The target was mobilization protein MobA from Pasteurellaceae, possibly a single domain of it.

Target sequence: MIVKFFKKHGKGKASSCKACVDYLLNKPDDTAQILQGDPRLSQSIADSLDFNNTYTAGCLSFEESDLPEIQKREIMARFEKAMFAGLEPEQYNIAWVQHTDKGRLELNFVIPNVEMTSGKTPTTLLRQGRPPTC

Starting nanobody (VHH), numbered sequentially along the chain: DVQLVESGGGLVQAGGSLGLSCAASGTIFKYALMGWYRQAPGKQREMVATSINDKTIEYADSAKGRFTISRDNAKNTVYLQMNSLKPEDTAVYYCNYYAYRGGYETVDYWGQGTQVTVSS

The two are predicted to dock like this:
Amino acid sequence: MIVKFFKKHGKGKASSCKACVDYLLNKPDDTAQILQGDPRLSQSIADSLDFNNTYTAGCLSFEESDLPEIQKREIMARFEKAMFAGLEPEQYNIAWVQHTDKGRLELNFVIPNVEMTSGKTPTTLLRQGRPPTC
Amino acid sequence: DVQLVESGGGLVQAGGSLGLSCAASGTIFKYALMGWYRQAPGKQREMVATSINDKTIEYADSAKGRFTISRDNAKNTVYLQMNSLKPEDTAVYYCNYYAYRGGYETVDYWGQGTQVTVSS
Repeated sequence: MIVKFFKKHGKGKASSCKACVDYLLNKPDDTAQILQGDPRLSQSIADSLDFNNTYTAGCLSFEESDLPEIQKREIMARFEKAMFAGLEPEQYNIAWVQHTDKGRLELNFVIPNVEMTSGKTPTTLLRQGRPPTC
Repeated sequence: DVQLVESGGGLVQAGGSLGLSCAASGTIFKYALMGWYRQAPGKQREMVATSINDKTIEYADSAKGRFTISRDNAKNTVYLQMNSLKPEDTAVYYCNYYAYRGGYETVDYWGQGTQVTVSS
């Protein structure tokens, strides 16, 4: 398993969560599948933020072509626990989109950069290229 | 546990105005996707207006130019100002809060609804 964070192109106005979400969902032959959350909700939350750098996106990339569904849920839960350590489930937003178009399993995520109670960016997301060391 | 309480519904003549409000209980309001939906007899529930904060605002085509969604984050309240009301606006109006909860799927929270009746 390799964790990768996507770089944003055309900083500011050109680097949009909409473009990221459109990329994640617009795959041929049904090779994109929403596993958890709602990417359009995540996009809408990111678009509502009053600051730059409104979202974080990336993927968990596997050598396997697939995994059991319960194992995918466990992996996503462990990632969320690491990324949002100390936050309650209502305090953050994330969406997960599976890609299989390359013959390998990819679990893609998009995170609006807001802690829902305070309106500030969660601490782990302030340092680009995170998650924390596992 | 989010609870939503609508108020402001009633009977109004065509061309009139009515203001709806929805008080939300819970810890997360400013960055919540709040919305107004309506359901007329024999029809599916439809979106009227949604907002996150003061910025991400959407209206149904039927509402554009006549209805205004707004919010008071200090009071955890979302509003729908309805102007130039028509008989076809007659429906039960519902407040909605749409969220993701970590480790869960997305959820919708609904109020009990408030009746709006527009007489000709």

All structures and effects were computed, not measured, with each outcome derived by comparing predicted interfaces.

The first step was Y31N, in the binder's CDR1, where tyrosine lay against the target's L49, V114, M116 and G119. When Y31N was introduced into the starting design, which served as the reference, predicted binding was greatly weakened. No reliable pose emerged. A short, polar asparagine probably could not cover this largely hydrophobic patch as the ring had.

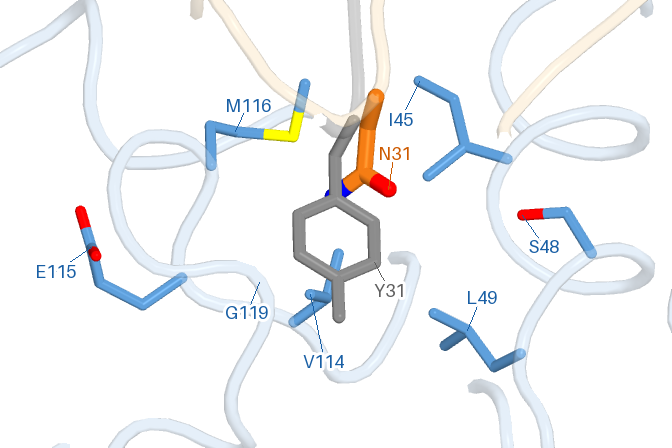
Y31N near target L49, V114, M116 and G119, with the old side chain gray, the new one orange and target residues blue. Each close-up shows one of several predicted models, with close polar atoms joined by dashes; the text follows the consensus of the predictions, so the two can differ.

Step 2, Y31D, replaced the same tyrosine with aspartate. The variant was set against the reference, and its predicted binding was far inferior. Again the model could not place the binder with confidence. Like asparagine, aspartate presumably offered too little nonpolar surface, and burying its charge would have added a cost.

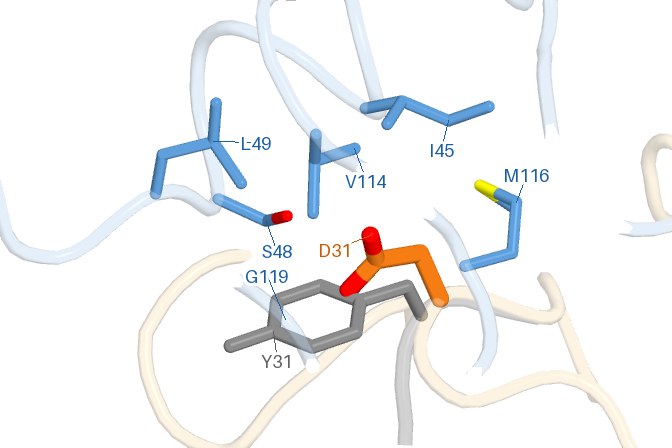
Y31D laid onto the earlier design's pose, near target L49, V114, M116 and G119.

In step 3, G103P altered a CDR3 glycine that only grazed target Q36, E80 and Y92. Per the model, binding moved upward, and the variant became the reference. The proline packed against target A77, and its backbone hydrogen-bonded to Q36. Binder Y100 gained packing on target E80 and Y92, while binder T56 lost its hold on S44. Proline restricts the backbone and may have steadied the loop in a useful shape.

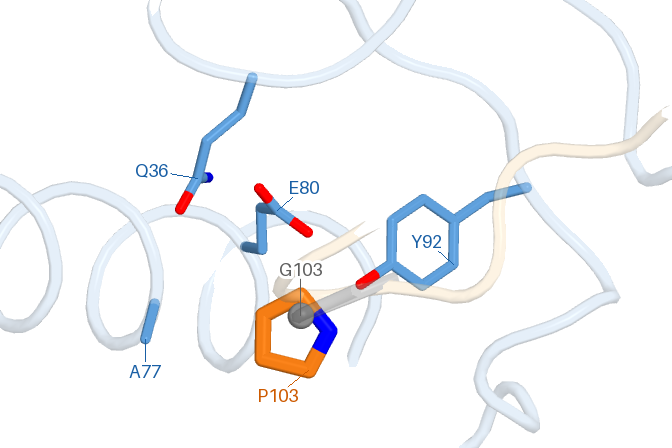
G103P with target Q36, A77, E80 and Y92.

Step 4 tested I57M in CDR2, where isoleucine brushed S44 and S48 on a target helix. The predicted verdict was reduced binding, so the reference stood. Methionine made no lasting contact, and packing on target S48 passed from binder K55 to T56. The branched, less flexible isoleucine may have supported this edge of the interface better.

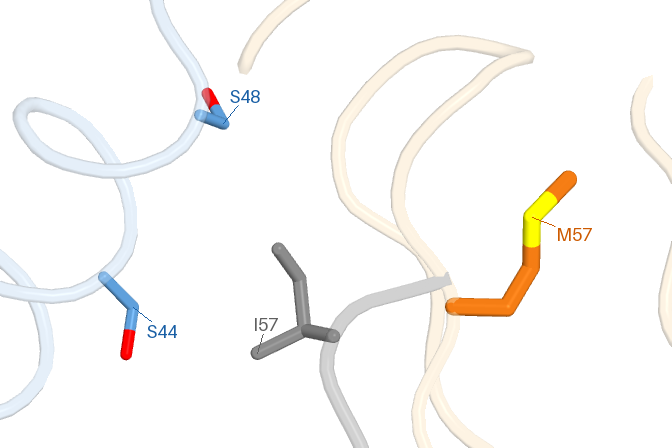
I57M beside target S44 and S48.

Step 5, I52L, changed a CDR2 residue that rested on S44, I45 and S48 of the same target helix. Where this substitution was made, computed affinity slipped sharply, and it was discarded. The complex had no dependable pose. Leucine matches isoleucine in size but branches one carbon farther out, which suggested that shape mattered here as well as hydrophobicity.

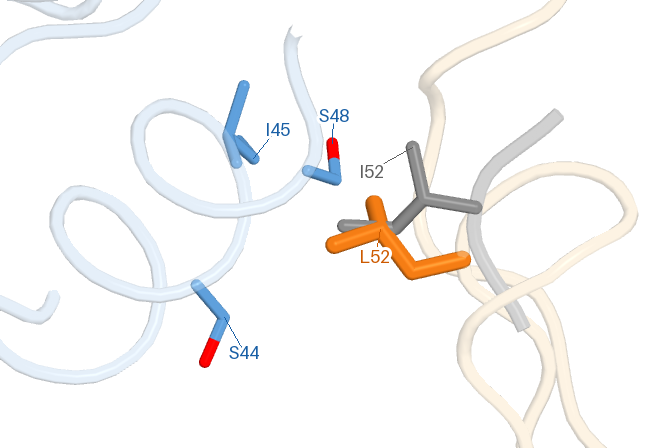
I52L beside target S44, I45 and S48.

Step 6 was T106G, at a CDR3 threonine in marginal contact with target G37, D38 and L41. When it was introduced into the reference, predicted binding was much weakened. The glycine only skimmed target Q36. Binder Y100 and Y104 gained contacts with Q36, but Y98 lost its hydrogen bond and packing with target D38. The threonine, which was retained, had probably helped hold the loop in position.

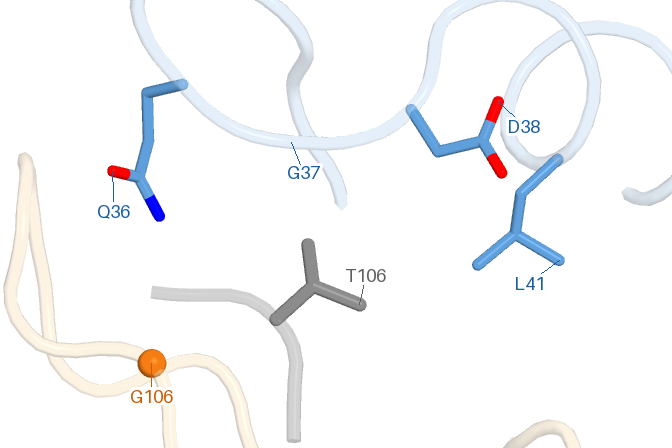
T106G with target Q36, G37, D38 and L41.

In step 7, K30Q replaced a CDR1 lysine at the fringe of target M116 and T117. Set against the reference, the variant was found inferior in modelled binding and was dropped. Glutamine kept only a faint contact with M116. The substitution removed a positive charge, but the contacts did not explain the loss.

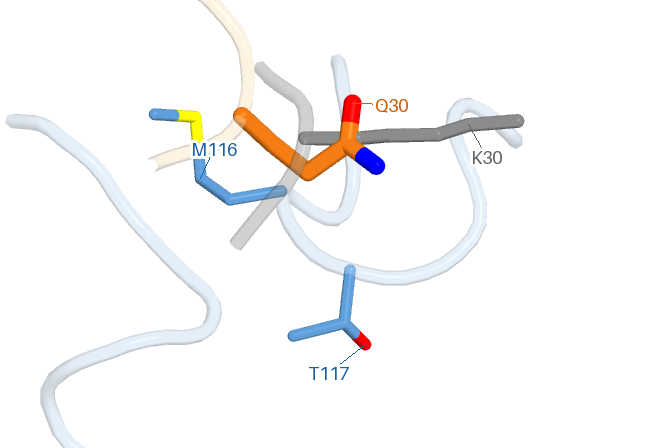
K30Q near target M116 and T117.

Step 8, F29H, changed a CDR1 phenylalanine that packed against target E90, Q91, M116 and T117. Per the model, binding moved upward, and F29H joined G103P in the reference. Histidine itself had no stable contact, but the pose shifted. Binder Y31 gained packing on target I45, and binder I57 on S44 and S48, while L33 lost its packing on target L41 and Y100 lost contacts with G37 and E80. The benefit probably came from reseating the whole binder.

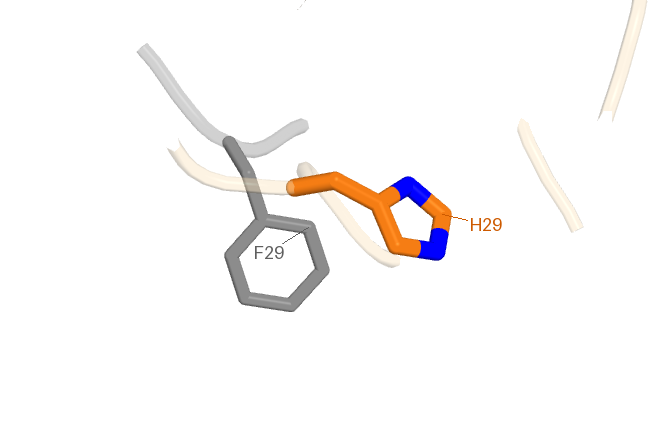
F29H with the old binder laid onto the new pose and no target residue close enough to be drawn.

Step 9 returned to I57M, with the isoleucine now packed against target S44 and S48. The predicted verdict was reduced binding, and isoleucine stayed. Methionine again found no steady partner. In both poses, the compact branched side chain seemed better suited to the helix.

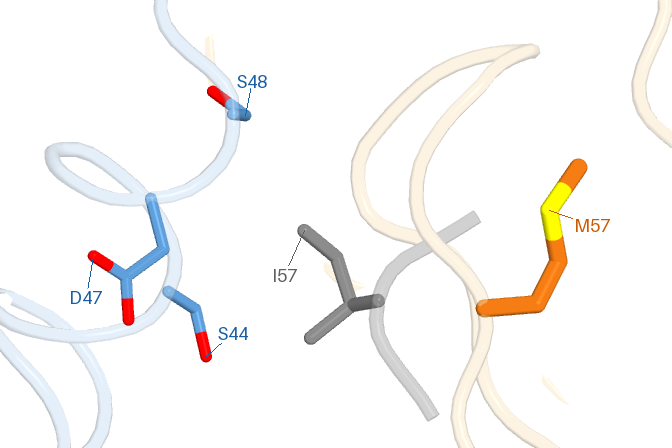
I57M with target S44, D47 and S48.

In step 10, Y100W enlarged a CDR3 tyrosine that hydrogen-bonded to the backbone of target P89 and Y92 and packed on Y92 and N93. Where Y100W was made, predicted affinity was preserved, and the reference did not change. Tryptophan kept these interactions and reached target M116, while binder Y104 lost packing on G37. This pose apparently accommodated either aromatic hydrogen-bond donor.

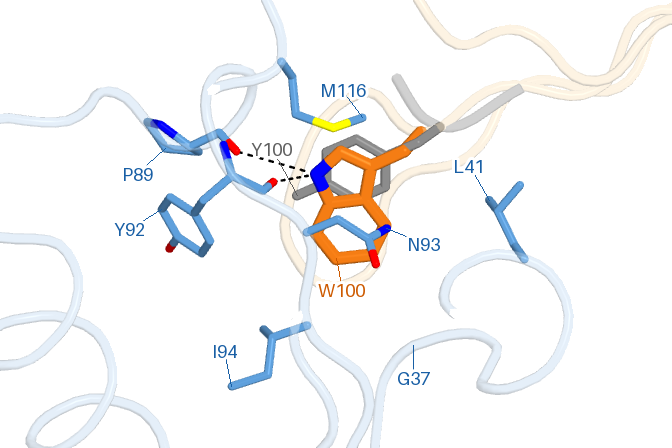
Y100W with target P89, Y92, N93 and M116.

Step 11 was L33F, at a CDR1 leucine that made only glancing contact with target S44. When it was introduced, predicted binding was severely weakened, so leucine remained. No trustworthy pose was obtained. The rigid ring may have crowded the target helix or the binder's neighbouring side chains.

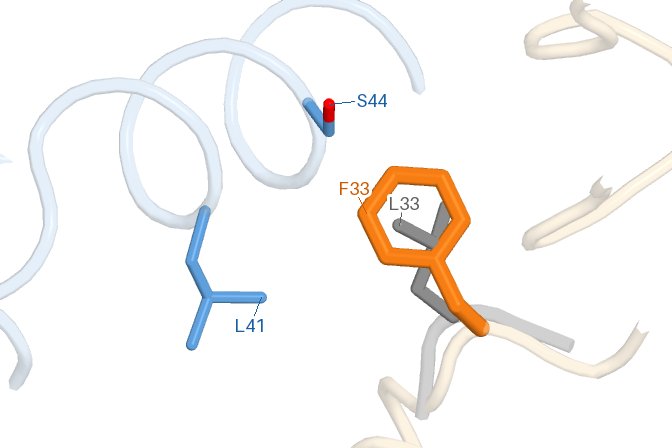
L33F near target L41 and S44.

Step 12, K55H, replaced a CDR2 lysine that packed on target S48 and formed a salt bridge with D50. The variant's computed binding was indistinguishable from that of the reference, which was kept. Histidine still packed on S48 and hydrogen-bonded to both the S48 backbone and D50. These bonds apparently compensated for the lost ion pair.

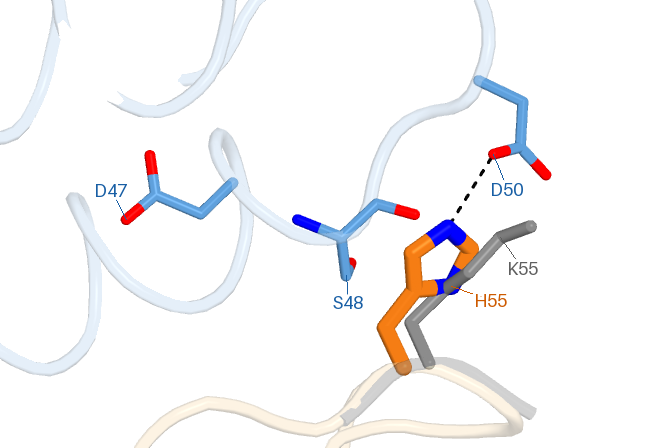
K55H with target D47, S48 and D50.

In step 13, L33Y placed tyrosine where leucine lightly met target S44. Per the model, binding moved steeply downward, and the substitution was set aside. As with phenylalanine, the pose was left uncertain. The hydroxyl brought no rescue, consistent with too little room for an aromatic ring.

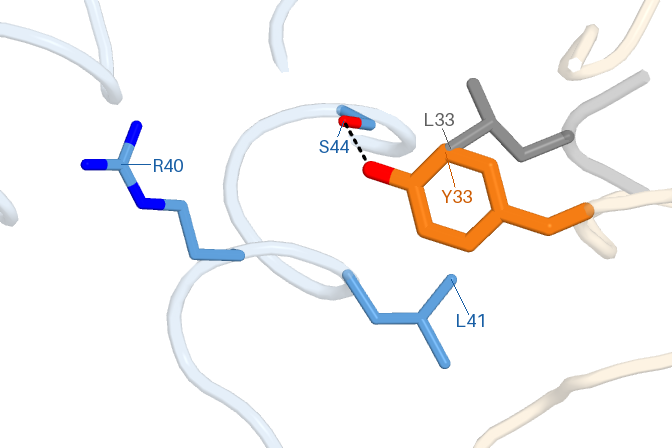
L33Y near target R40, L41 and S44.

Step 14, A99G, removed a CDR3 methyl group at the edge of target L41. The predicted verdict was improved binding, and A99G was carried into the reference. Glycine itself still hardly met L41, but binder Y100 gained packing on target G37 and L41 and a hydrogen bond to the D38 backbone. Binder Y104 gave up its contacts with G37 and E80. Extra room or backbone freedom probably allowed Y100 to settle into a better site.

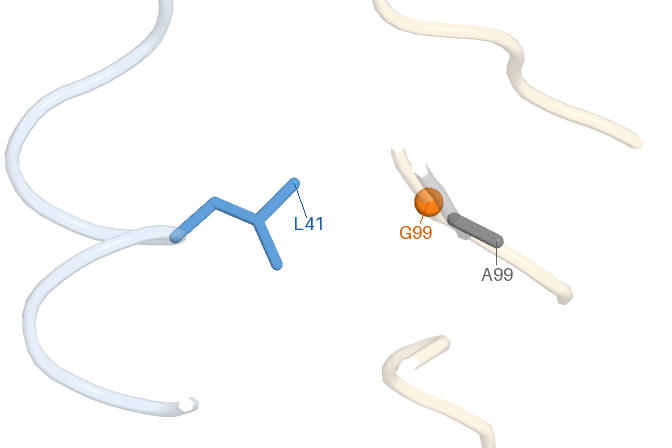
A99G beside target L41.

Step 15 tested Y98R, at a CDR3 tyrosine that hydrogen-bonded to target D38 and packed on D38 and L41. Where Y98R was made, modelled affinity was preserved, and tyrosine was retained. Arginine formed a salt bridge with D38 but lost the packing, while binder L33 took up contact with L41. The exchanges seemed to cancel out.

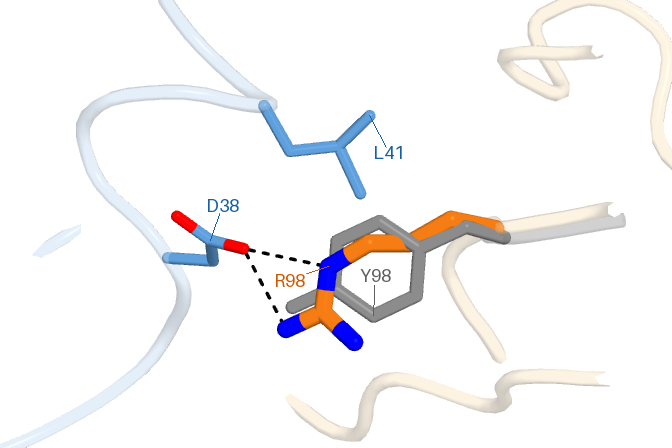
Y98R with target D38 and L41.

Step 16 was Y100R. The tyrosine by then packed on target G37, L41, I45 and N93, and hydrogen-bonded to S42, N93 and the D38 backbone. When Y100R was introduced, predicted binding was greatly weakened, and the reference stood. Arginine kept packing on N93 but turned to the backbone of target P89, E90 and Y92, and binder P103 lost a backbone hydrogen bond with I94. Tryptophan had been tolerated earlier, so the likely problem was a flexible, charged chain in a partly hydrophobic site suited to a ring.

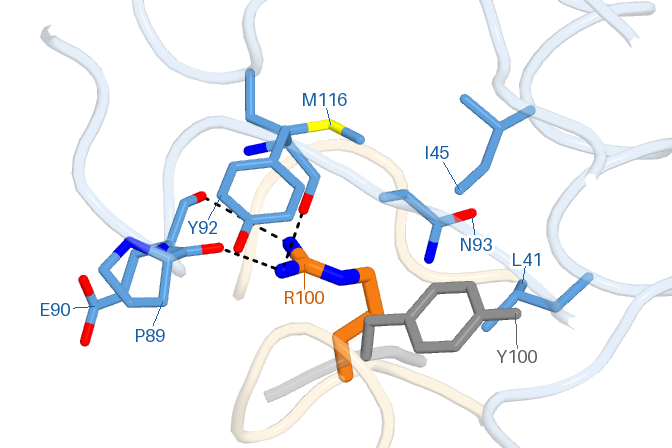
Y100R with target L41, I45, P89, E90, Y92 and N93.

The best design therefore combined F29H, A99G and G103P. Its interface was predicted with confidence, and its computed binding was far better than that of the starting design.

Final sequence: DVQLVESGGGLVQAGGSLGLSCAASGTIHKYALMGWYRQAPGKQREMVATSINDKTIEYADSAKGRFTISRDNAKNTVYLQMNSLKPEDTAVYYCNYYGYRGPYETVDYWGQGTQVTVSS

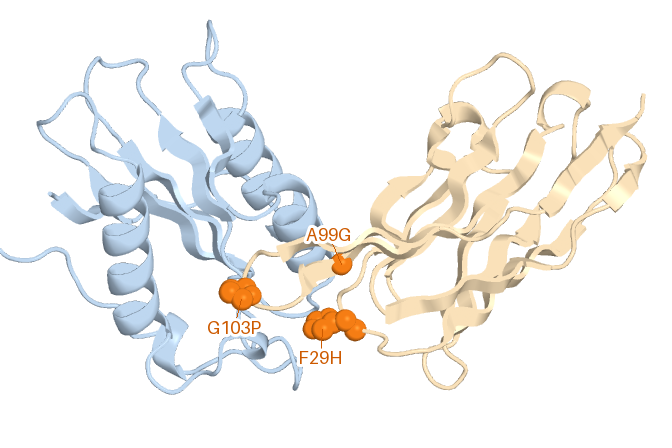
The final complex, with the target pale blue, the binder pale orange and side chains that differ from the start as orange spheres.

Overall, the predictions favored two aromatic anchors on the binder: Y31 over the target's I45, L49, V114 and M116, and Y100 among L41, I45 and N93, where it also formed hydrogen bonds. They favored isoleucine at binder positions 52 and 57, against the target helix bearing S44 and S48. The target's acidic residues allowed more choice, with D50 accepting lysine or histidine at binder position 55, and D38 accepting tyrosine or arginine at 98.

Around these contacts, the predictions favored residues that appeared to set the binder's loop shape and seating: H29, G99, T106 and P103, which in the final design packed on target P89 and Y92 and made backbone hydrogen bonds with N93 and I94. They argued against small polar residues at binder position 31, aromatic rings at 33, leucine at 52, methionine at 57, arginine at 100, glycine at 106 and glutamine in place of K30.